User: I have a nanobody and its target, a thioredoxin from Cocleimonas, or possibly one domain of it.

Target: MNKVAELDEFTIHEVLSDLDGIALVFFSGPHCASCHHLKSLLNTEFKKFVDHFHDFAAFEIKADKAAALVNEFGVFHLPSMYLYNDGEFHCELHAEAITRKLIEAIELALTKPAEEEP

Starting nanobody: QVQLVESGGGLVQAGGSLRLSCAASGFISSHQYGAWYRQAPGKEREWVAAIGPKGGSTRYADSVKGRFTISRDNAKNTVYLQMNSLKPEDTAVYYCNVIYINWSIGSTQYWGQGTQVTVSA

Predicted structure:
């Protein structure tokens, strides 16, 4: 079962702005092996994120289909990860696609003030 | 498993009205995003309207503003598209897209199979 819904330039604002909790959003491409790994990890290990963060959701933006978002976020590498907290942009997230490392990175990011949205 | 059942399409004369429904069967989430897209023959699928989980946030493509209204009935797990003042250029297959957010199992996305809307001159 896919636990990572796809967003595009028409849906991202309505979906994210109404969420309470943590949202991890990543850009992917069809020929990006690390993107496929990240998506697979989020699907198979989803329970660990929920057990840790309570309200957690993950979303994918396909860079080859959402050029407007790629330009808006200034995406130049894949996967590119972004964190939203209670409907507000929080930061770009830099971490290895390993469950423990992602959780630690999200925890650390949430101790810091929100960055300016790209 | 969640299945989306679209209904309400059909043949209508220009200037007429139709109401599309997108009913979800199965699991119900407290955070449900809904949208309508359409695809005319030989054209790419285009976005029409979107509604947020609580029903207060709506957006429309410029081509349908003032004529179409998206709404939802959370008790029935249904998203609606009221289409007024229909024009022949509104002729298309209309698709429902729903994102369910369940804090225990994640965000899942479903597409309906589509319902035909044909607007005759």
């Amino acid at each position: 079962m896919n636990k990572v819904a796809e967003l595009d330039e028409f849906t991202i604002h309505e979906v994210l702005s109404d969420l309470d909790g943590i949202a991890l959003v990543f850009f992917s491409g069809p020929h990006c092996a690390s993107c496929h790994h990240l998506k697979s990890l989020l699907n198979t290990e989803f329970k660990k994120f929920v057990d840790h963060f309570h309200d957690f959701a993950a979303f994918e933006i396909k860079a080859d289909k959402a050029a407007a978002l790629v330009n808006e976020f200034g995406v130049f590498h894949l996967p590119s990860m972004y964190l939203y907290n209670d409907g507000e942009f929080h930061c770009e997230l830099h971490a290895e696609a390993i469950t423990r490392k992602l959780i630690e990175a999200i925890e650390l990011a949430l101790t810091k003030p929100a960055e300016e949205e790209p | 498993q969640v299945q989306l059942v679209e209904s309400g399409g059909g043949l209508v004369q220009a200037g007429g009205s139709l109401r599309l429904s997108c009913a979800a069967s199965g699991f119900i989430s407290s955070h449900q995003y809904g949208a309508w897209y359409r695809q005319a023959p030989g054209k790419e699928r285009e976005w029409v309207a979107a509604i947020g989980p609580k029903g207060g946030s709506t957006r429309y493509a410029d081509s349908v503003k003032g004529r179409f209204t998206i709404s939802r009935d959370n008790a029935k797990n249904t998203v609606y598209l009221q289409m007024n003042s229909l024009k022949p250029e509104d002729t298309a297959v209309y698709y429902c897209n729903v994102i369910y957010i369940n804090w225990s199992i994640g965000s899942t996305q479903y597409w309906g199979q589509g319902t035909q809307v044909t607007v005759s001159a």

How does the starting design sit?

Model: The model cannot place it on the target with confidence. All structures and binding effects here are predictions from computer-built interfaces, not measurements. Residues are numbered sequentially along each chain, not by an antibody scheme. Each mutant is compared with the baseline, the best design so far.

User: Does G52T, in CDR2, disrupt the binder's association with the target?

Model: Yes, predicted association is disrupted. Threonine puts a branched side chain where glycine has none, but neither version has a reliable pose, so contacts cannot explain the loss.

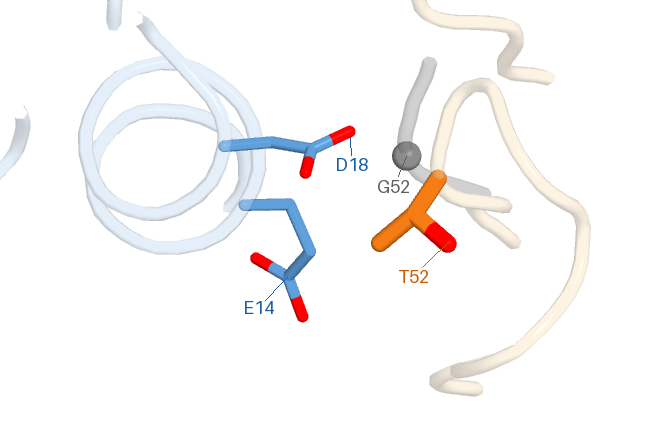
Binder edit G52T with target E14 and D18, showing the old side chain in gray, the new one in orange and target residues in blue. The close-ups each come from a single predicted structure, whose polar contacts are dashed; some don't hold up in repeat predictions, and the text doesn't count them.

User: After R59K in CDR2 and I105G in CDR3, does the binder attach better?

Model: No, it is predicted to attach less well. One edit keeps a positive charge and the other removes a hydrophobic side chain. The pose remains uncertain, and neither edit can be singled out.

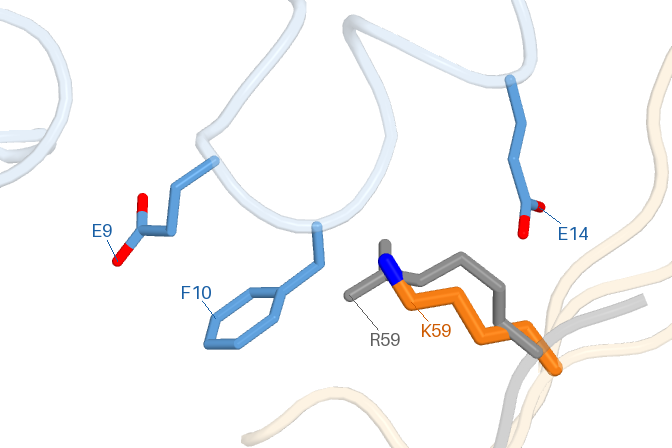
Binder edit R59K with target E9, F10 and E14.

User: Would S107A, in CDR3, make binding worse or better?

Model: Better, by prediction, and this becomes the baseline. A confident pose now appears. The backbone of binder A107 hydrogen bonds to the backbone of target K3 and A5, while the residue rests against target F59. A methyl group plausibly suits that aromatic neighbor as CDR3 lines up along the target's N-terminal stretch.

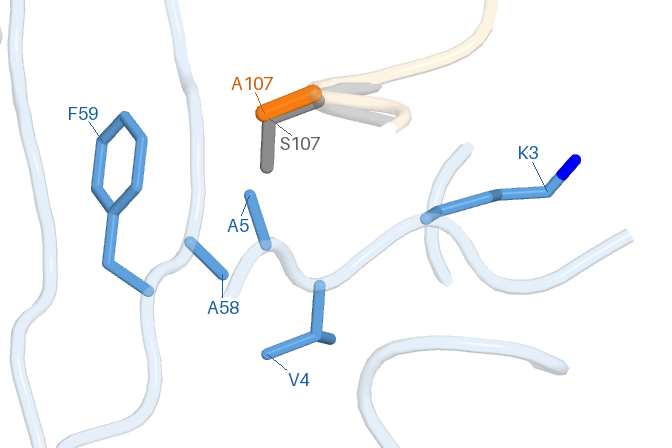
Binder edit S107A with target K3, A5 and F59.

User: What is the expected affinity change for W103Y, in CDR3?

Model: An increase is expected, so Y103 joins the baseline. Tryptophan lies against target L19, D20, D55, F56 and A57. Tyrosine keeps the D55 contact and hydrogen bonds to the D20 backbone, so a smaller ring with a hydroxyl may fit this partly polar patch better. Elsewhere, binder Y33 trades target T11 for D18, and binder A107 adds a backbone bond to target V4.

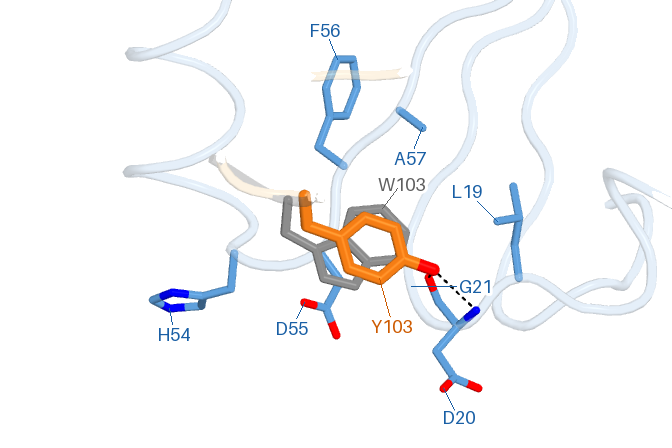
Binder edit W103Y with target L19, D20, D55 and F56.

User: Do I99V and Y103F, both in CDR3, disrupt association?

Model: Yes, predicted association is severely disrupted, and the pose becomes unreliable. Valine shortens the side chain that touches target A5, and phenylalanine lacks the hydroxyl for bonding to the target's D20 backbone. Either loss could be responsible.

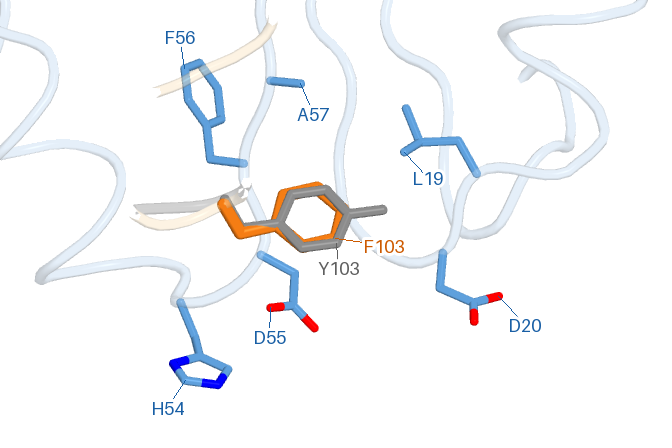
Binder edit Y103F with target L19, D20 and D55.

User: After T108S, in CDR3, does it attach better?

Model: No, it attaches less well in the prediction. Threonine sits against target M1, whereas serine only grazes N2. Binder I99 also loses target A5, and binder A107 its bond to target V4. Removing the methyl group seems to loosen this whole stretch.

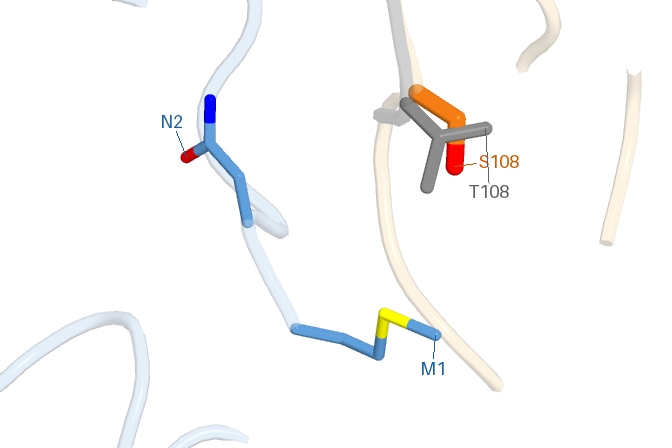
Binder edit T108S with target M1 and N2.

User: Would Y103I with S104G, both in CDR3, make binding worse or better?

Model: Neither, as predicted, and the baseline stays. Isoleucine keeps the contact with target D55 but loses the bond to D20. Position 104 goes from brushing target F46 to brushing V50 and H54. Binder A107 loses its backbone bonds while binder I105 gains one to target K3, suggesting that the loop rearranges at little net cost.

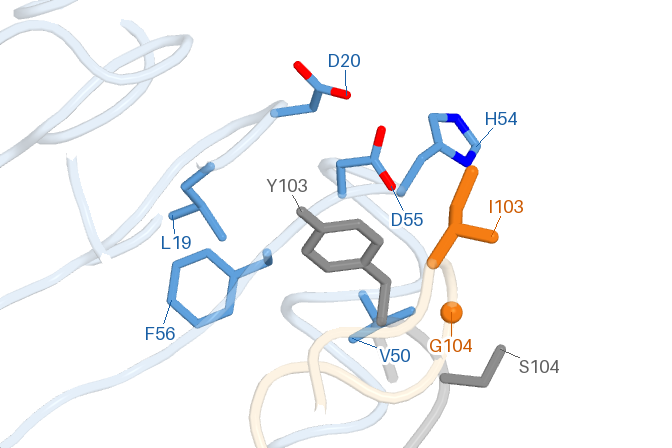
Binder edits Y103I and S104G with target D20, V50, H54 and D55.

User: What is the expected affinity change for I99A, in CDR3?

Model: A decrease is expected, and no dependable pose remains. Isoleucine reaches A5 on a target strand. Alanine is probably too short to supply that hydrophobic contact.

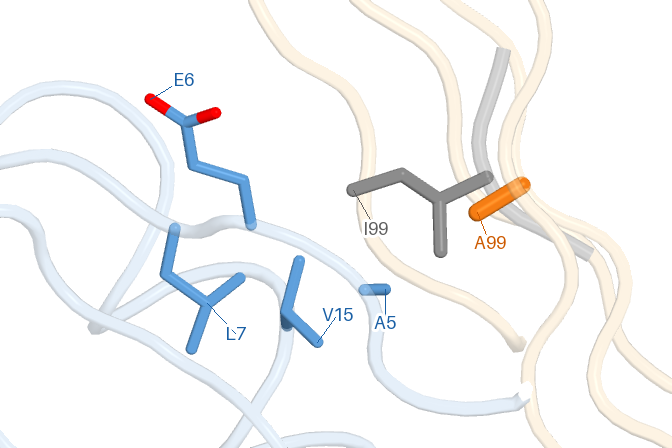
Binder edit I99A with target A5, L7 and V15.

User: Does Y103I alone disrupt association?

Model: Yes, predicted association falls sharply. Tyrosine's contacts with target D20 and D55 give way to an uncertain pose. The same edit is tolerated alongside S104G, so glycine's flexibility may help the loop accommodate a branched side chain.

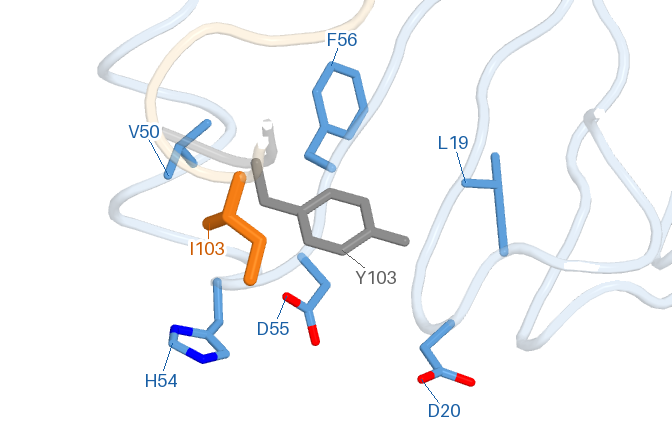
Binder edit Y103I with target D20, H54 and D55.

User: After I99N and Y103K, in CDR3, does it attach better?

Model: No, it is predicted to attach far less well, with no trustworthy pose. Asparagine makes the position facing target A5 polar, and lysine replaces the ring beside target D20 and D55. The result with I99A makes position 99 a suspect, but this pair does not separate the effects.

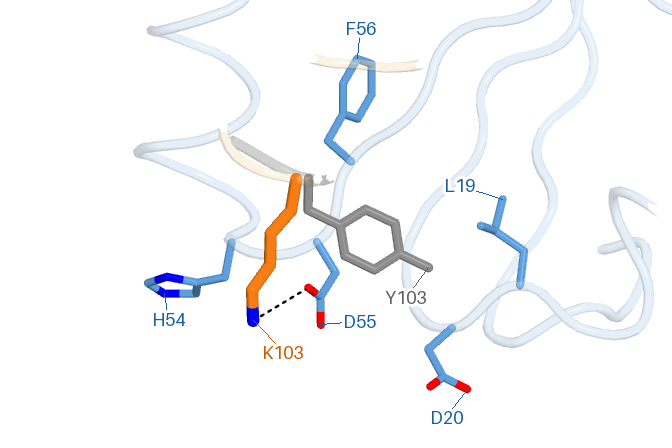
Binder edit Y103K with target D20, H54 and D55.

User: Would Y33L in CDR1 with T108Q in CDR3 make binding worse or better?

Model: Better, the model says, and both enter the baseline. Tyrosine lies on target helix residues E14, V15 and D18, while leucine settles on T11 and V15, plausibly a better match for a nonpolar side chain. Glutamine exchanges threonine's contact with target M1 for a hydrogen bond to the N2 backbone.

Binder Q32 now touches target V15 and bonds to its backbone, and binder P53 meets target D18, although binder A107 loses its bonds to target V4 and A5. The credit belongs to the pair.

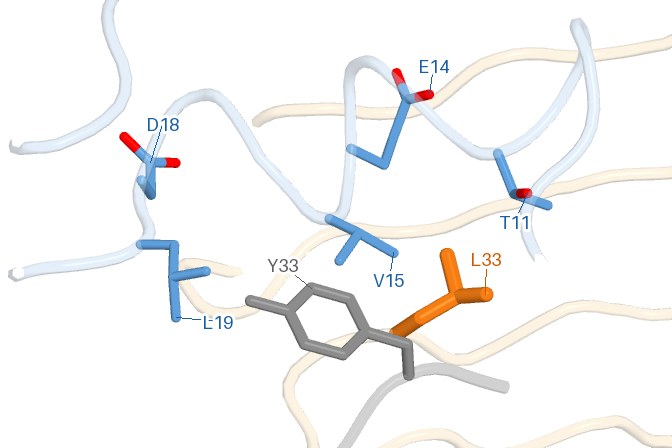
Binder edit Y33L with target T11, E14, V15 and D18.

User: What is the expected affinity change for G52T in CDR2 with Y103W in CDR3?

Model: A decrease is expected. Threonine presses on target E14, which glycine only skims. Tryptophan adds target L19 to the D55 and F56 contacts but gives up the D20 bond. Binder Q32 loses target V15, and binder S57 its bond to target E14. Both residues also fare worse in the earlier single-edit comparisons, so both may contribute.

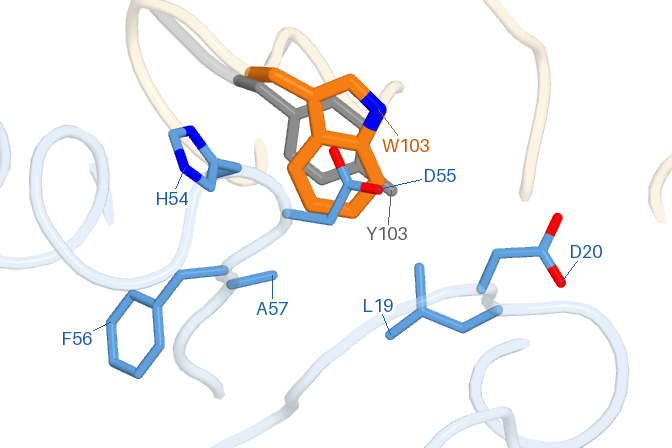
Binder edit Y103W with target L19, D20, D55 and F56.

User: Does Q109N, in CDR3, disrupt association?

Model: Yes, strongly, according to the prediction. Asparagine still bonds to the target's E6 backbone but no longer rests on A5. Binder I99 loses A5 too, and binder Q32 loses target V15, though binder L33 gains target E14. Keeping the bond with a shorter side chain may pull the binder out of position.

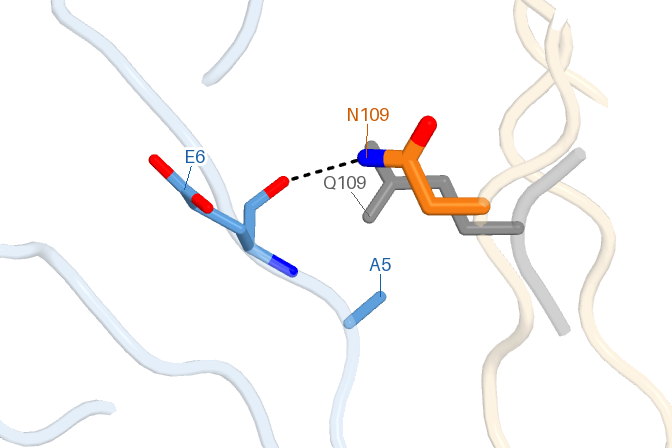
Binder edit Q109N with target A5 and E6.

User: After A107S and Q109N together, in CDR3, does it attach better?

Model: No, it is predicted to attach less well. Serine keeps the contact with target F59 and extends alanine's K3 backbone bond into a network with V4, A5 and A58. Asparagine retains target A5 and E6 this time. Binder L33 gains target E14, and binder I99 shifts from target A5 to V15. The loss is milder than with Q109N alone, so serine may partly compensate here, but the extra bonds do not beat the baseline.

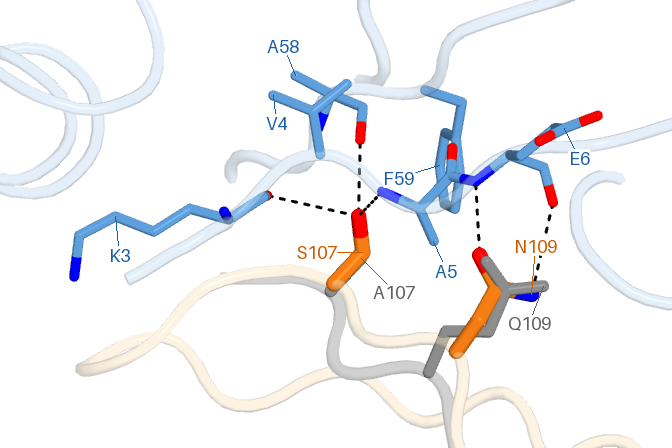
Binder edits A107S and Q109N with target K3, A5, E6 and F59.

User: Would Y103S, in CDR3, make binding worse or better?

Model: Neither, by prediction, so tyrosine stays. Serine gives up target D20, D55 and F56 and makes only glancing contact with F46, V50 and H54. The contacts do not explain this tolerance, but evidently neither the ring nor its hydrogen bond is essential in this baseline.

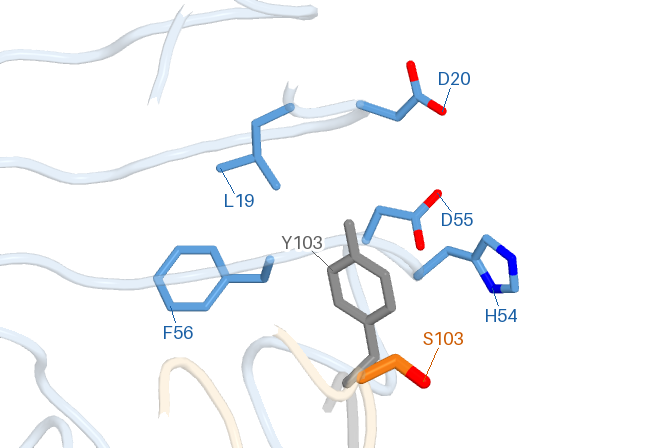
Binder edit Y103S with target D20, H54, D55 and F56.

User: What is the expected affinity change for P53N in CDR2 with I101V in CDR3?

Model: An increase is expected, and both are carried forward. Proline only leans on target D18, whereas asparagine can donate a hydrogen bond to it. Valine preserves isoleucine's hydrophobic contacts with target L19 and F59. Binder Q32 gains target L19 but loses its V15 backbone bond, while binder I99 gains target V15 and binder A107 touches target A5. The D18 bond is a plausible cause, though neither edit is isolated.

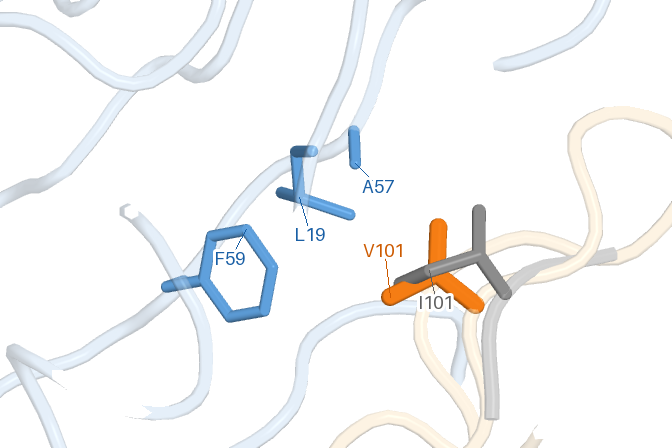
Binder edit I101V with target L19, A57 and F59.

User: Do G52F in CDR2 and Y103K in CDR3 disrupt association?

Model: No, predicted association is promoted, making this the baseline. Where glycine hardly reaches target E14, phenylalanine covers T11, E14 and V15, a span the shorter threonine does not achieve. Lysine gives up target D20 and F56 but forms a salt bridge with D55. Binder L33 and I99 lose target V15, and binder S57 its bond to target E14.

Broader packing and charge pairing could each help. Lysine's presence here also suggests that I99N drives the earlier loss with Y103K, though the baselines differ.

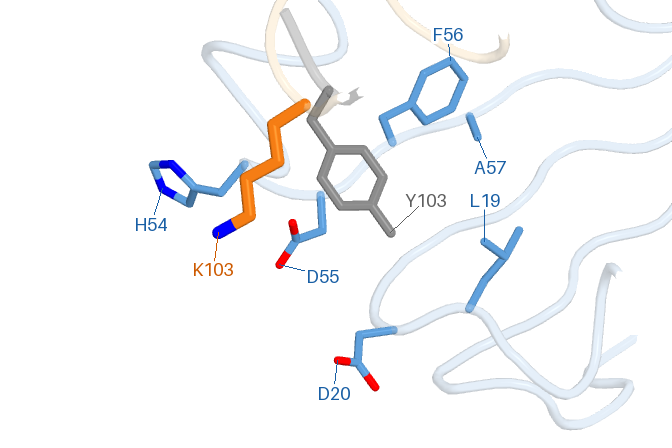
Binder edit Y103K with target D20, D55 and F56.

User: Which design is best overall?

Model: That last mutant, which has a confident interface and is predicted to bind far better than the start. It carries Y33L, G52F, P53N, I101V, W103K, S107A and T108Q.

Final nanobody: QVQLVESGGGLVQAGGSLRLSCAASGFISSHQLGAWYRQAPGKEREWVAAIFNKGGSTRYADSVKGRFTISRDNAKNTVYLQMNSLKPEDTAVYYCNVIYVNKSIGAQQYWGQGTQVTVSA

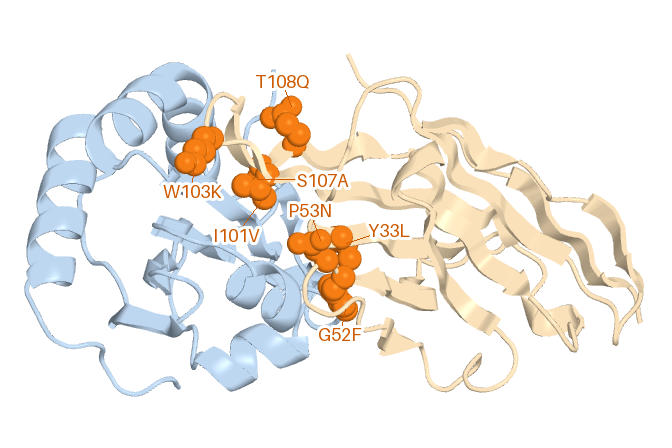
The final complex, with the target pale blue, the binder pale orange and side chains that differ from the start as orange spheres.

User: What does this target want from a binder?

Model: The predictions favor a CDR3 that follows the target's N-terminal stretch, with binder I99 on A5, a small A107 on F59, and long amide side chains at 108 and 109 bonding to the backbone of N2 and E6. Binder V101 supplies hydrophobic contact with target L19.

Around the target's helix, they favor nonpolar binder L33 and F52 over T11, with F52 extending to E14 and V15, and hydrogen bond donors Q32 and N53 facing D18. Binder Y37 bonds to target D8, while binder W47 and R59 lie against target F10. Position 103 depends on context, with lysine pairing with target D55 in the best design. Several of these choices arrive in pairs, so their separate worth is uncertain.

The predictions argue against shortening binder 99 or 109, and against serine at 108, threonine at 52, and tryptophan at 103 or isoleucine there without a neighboring glycine.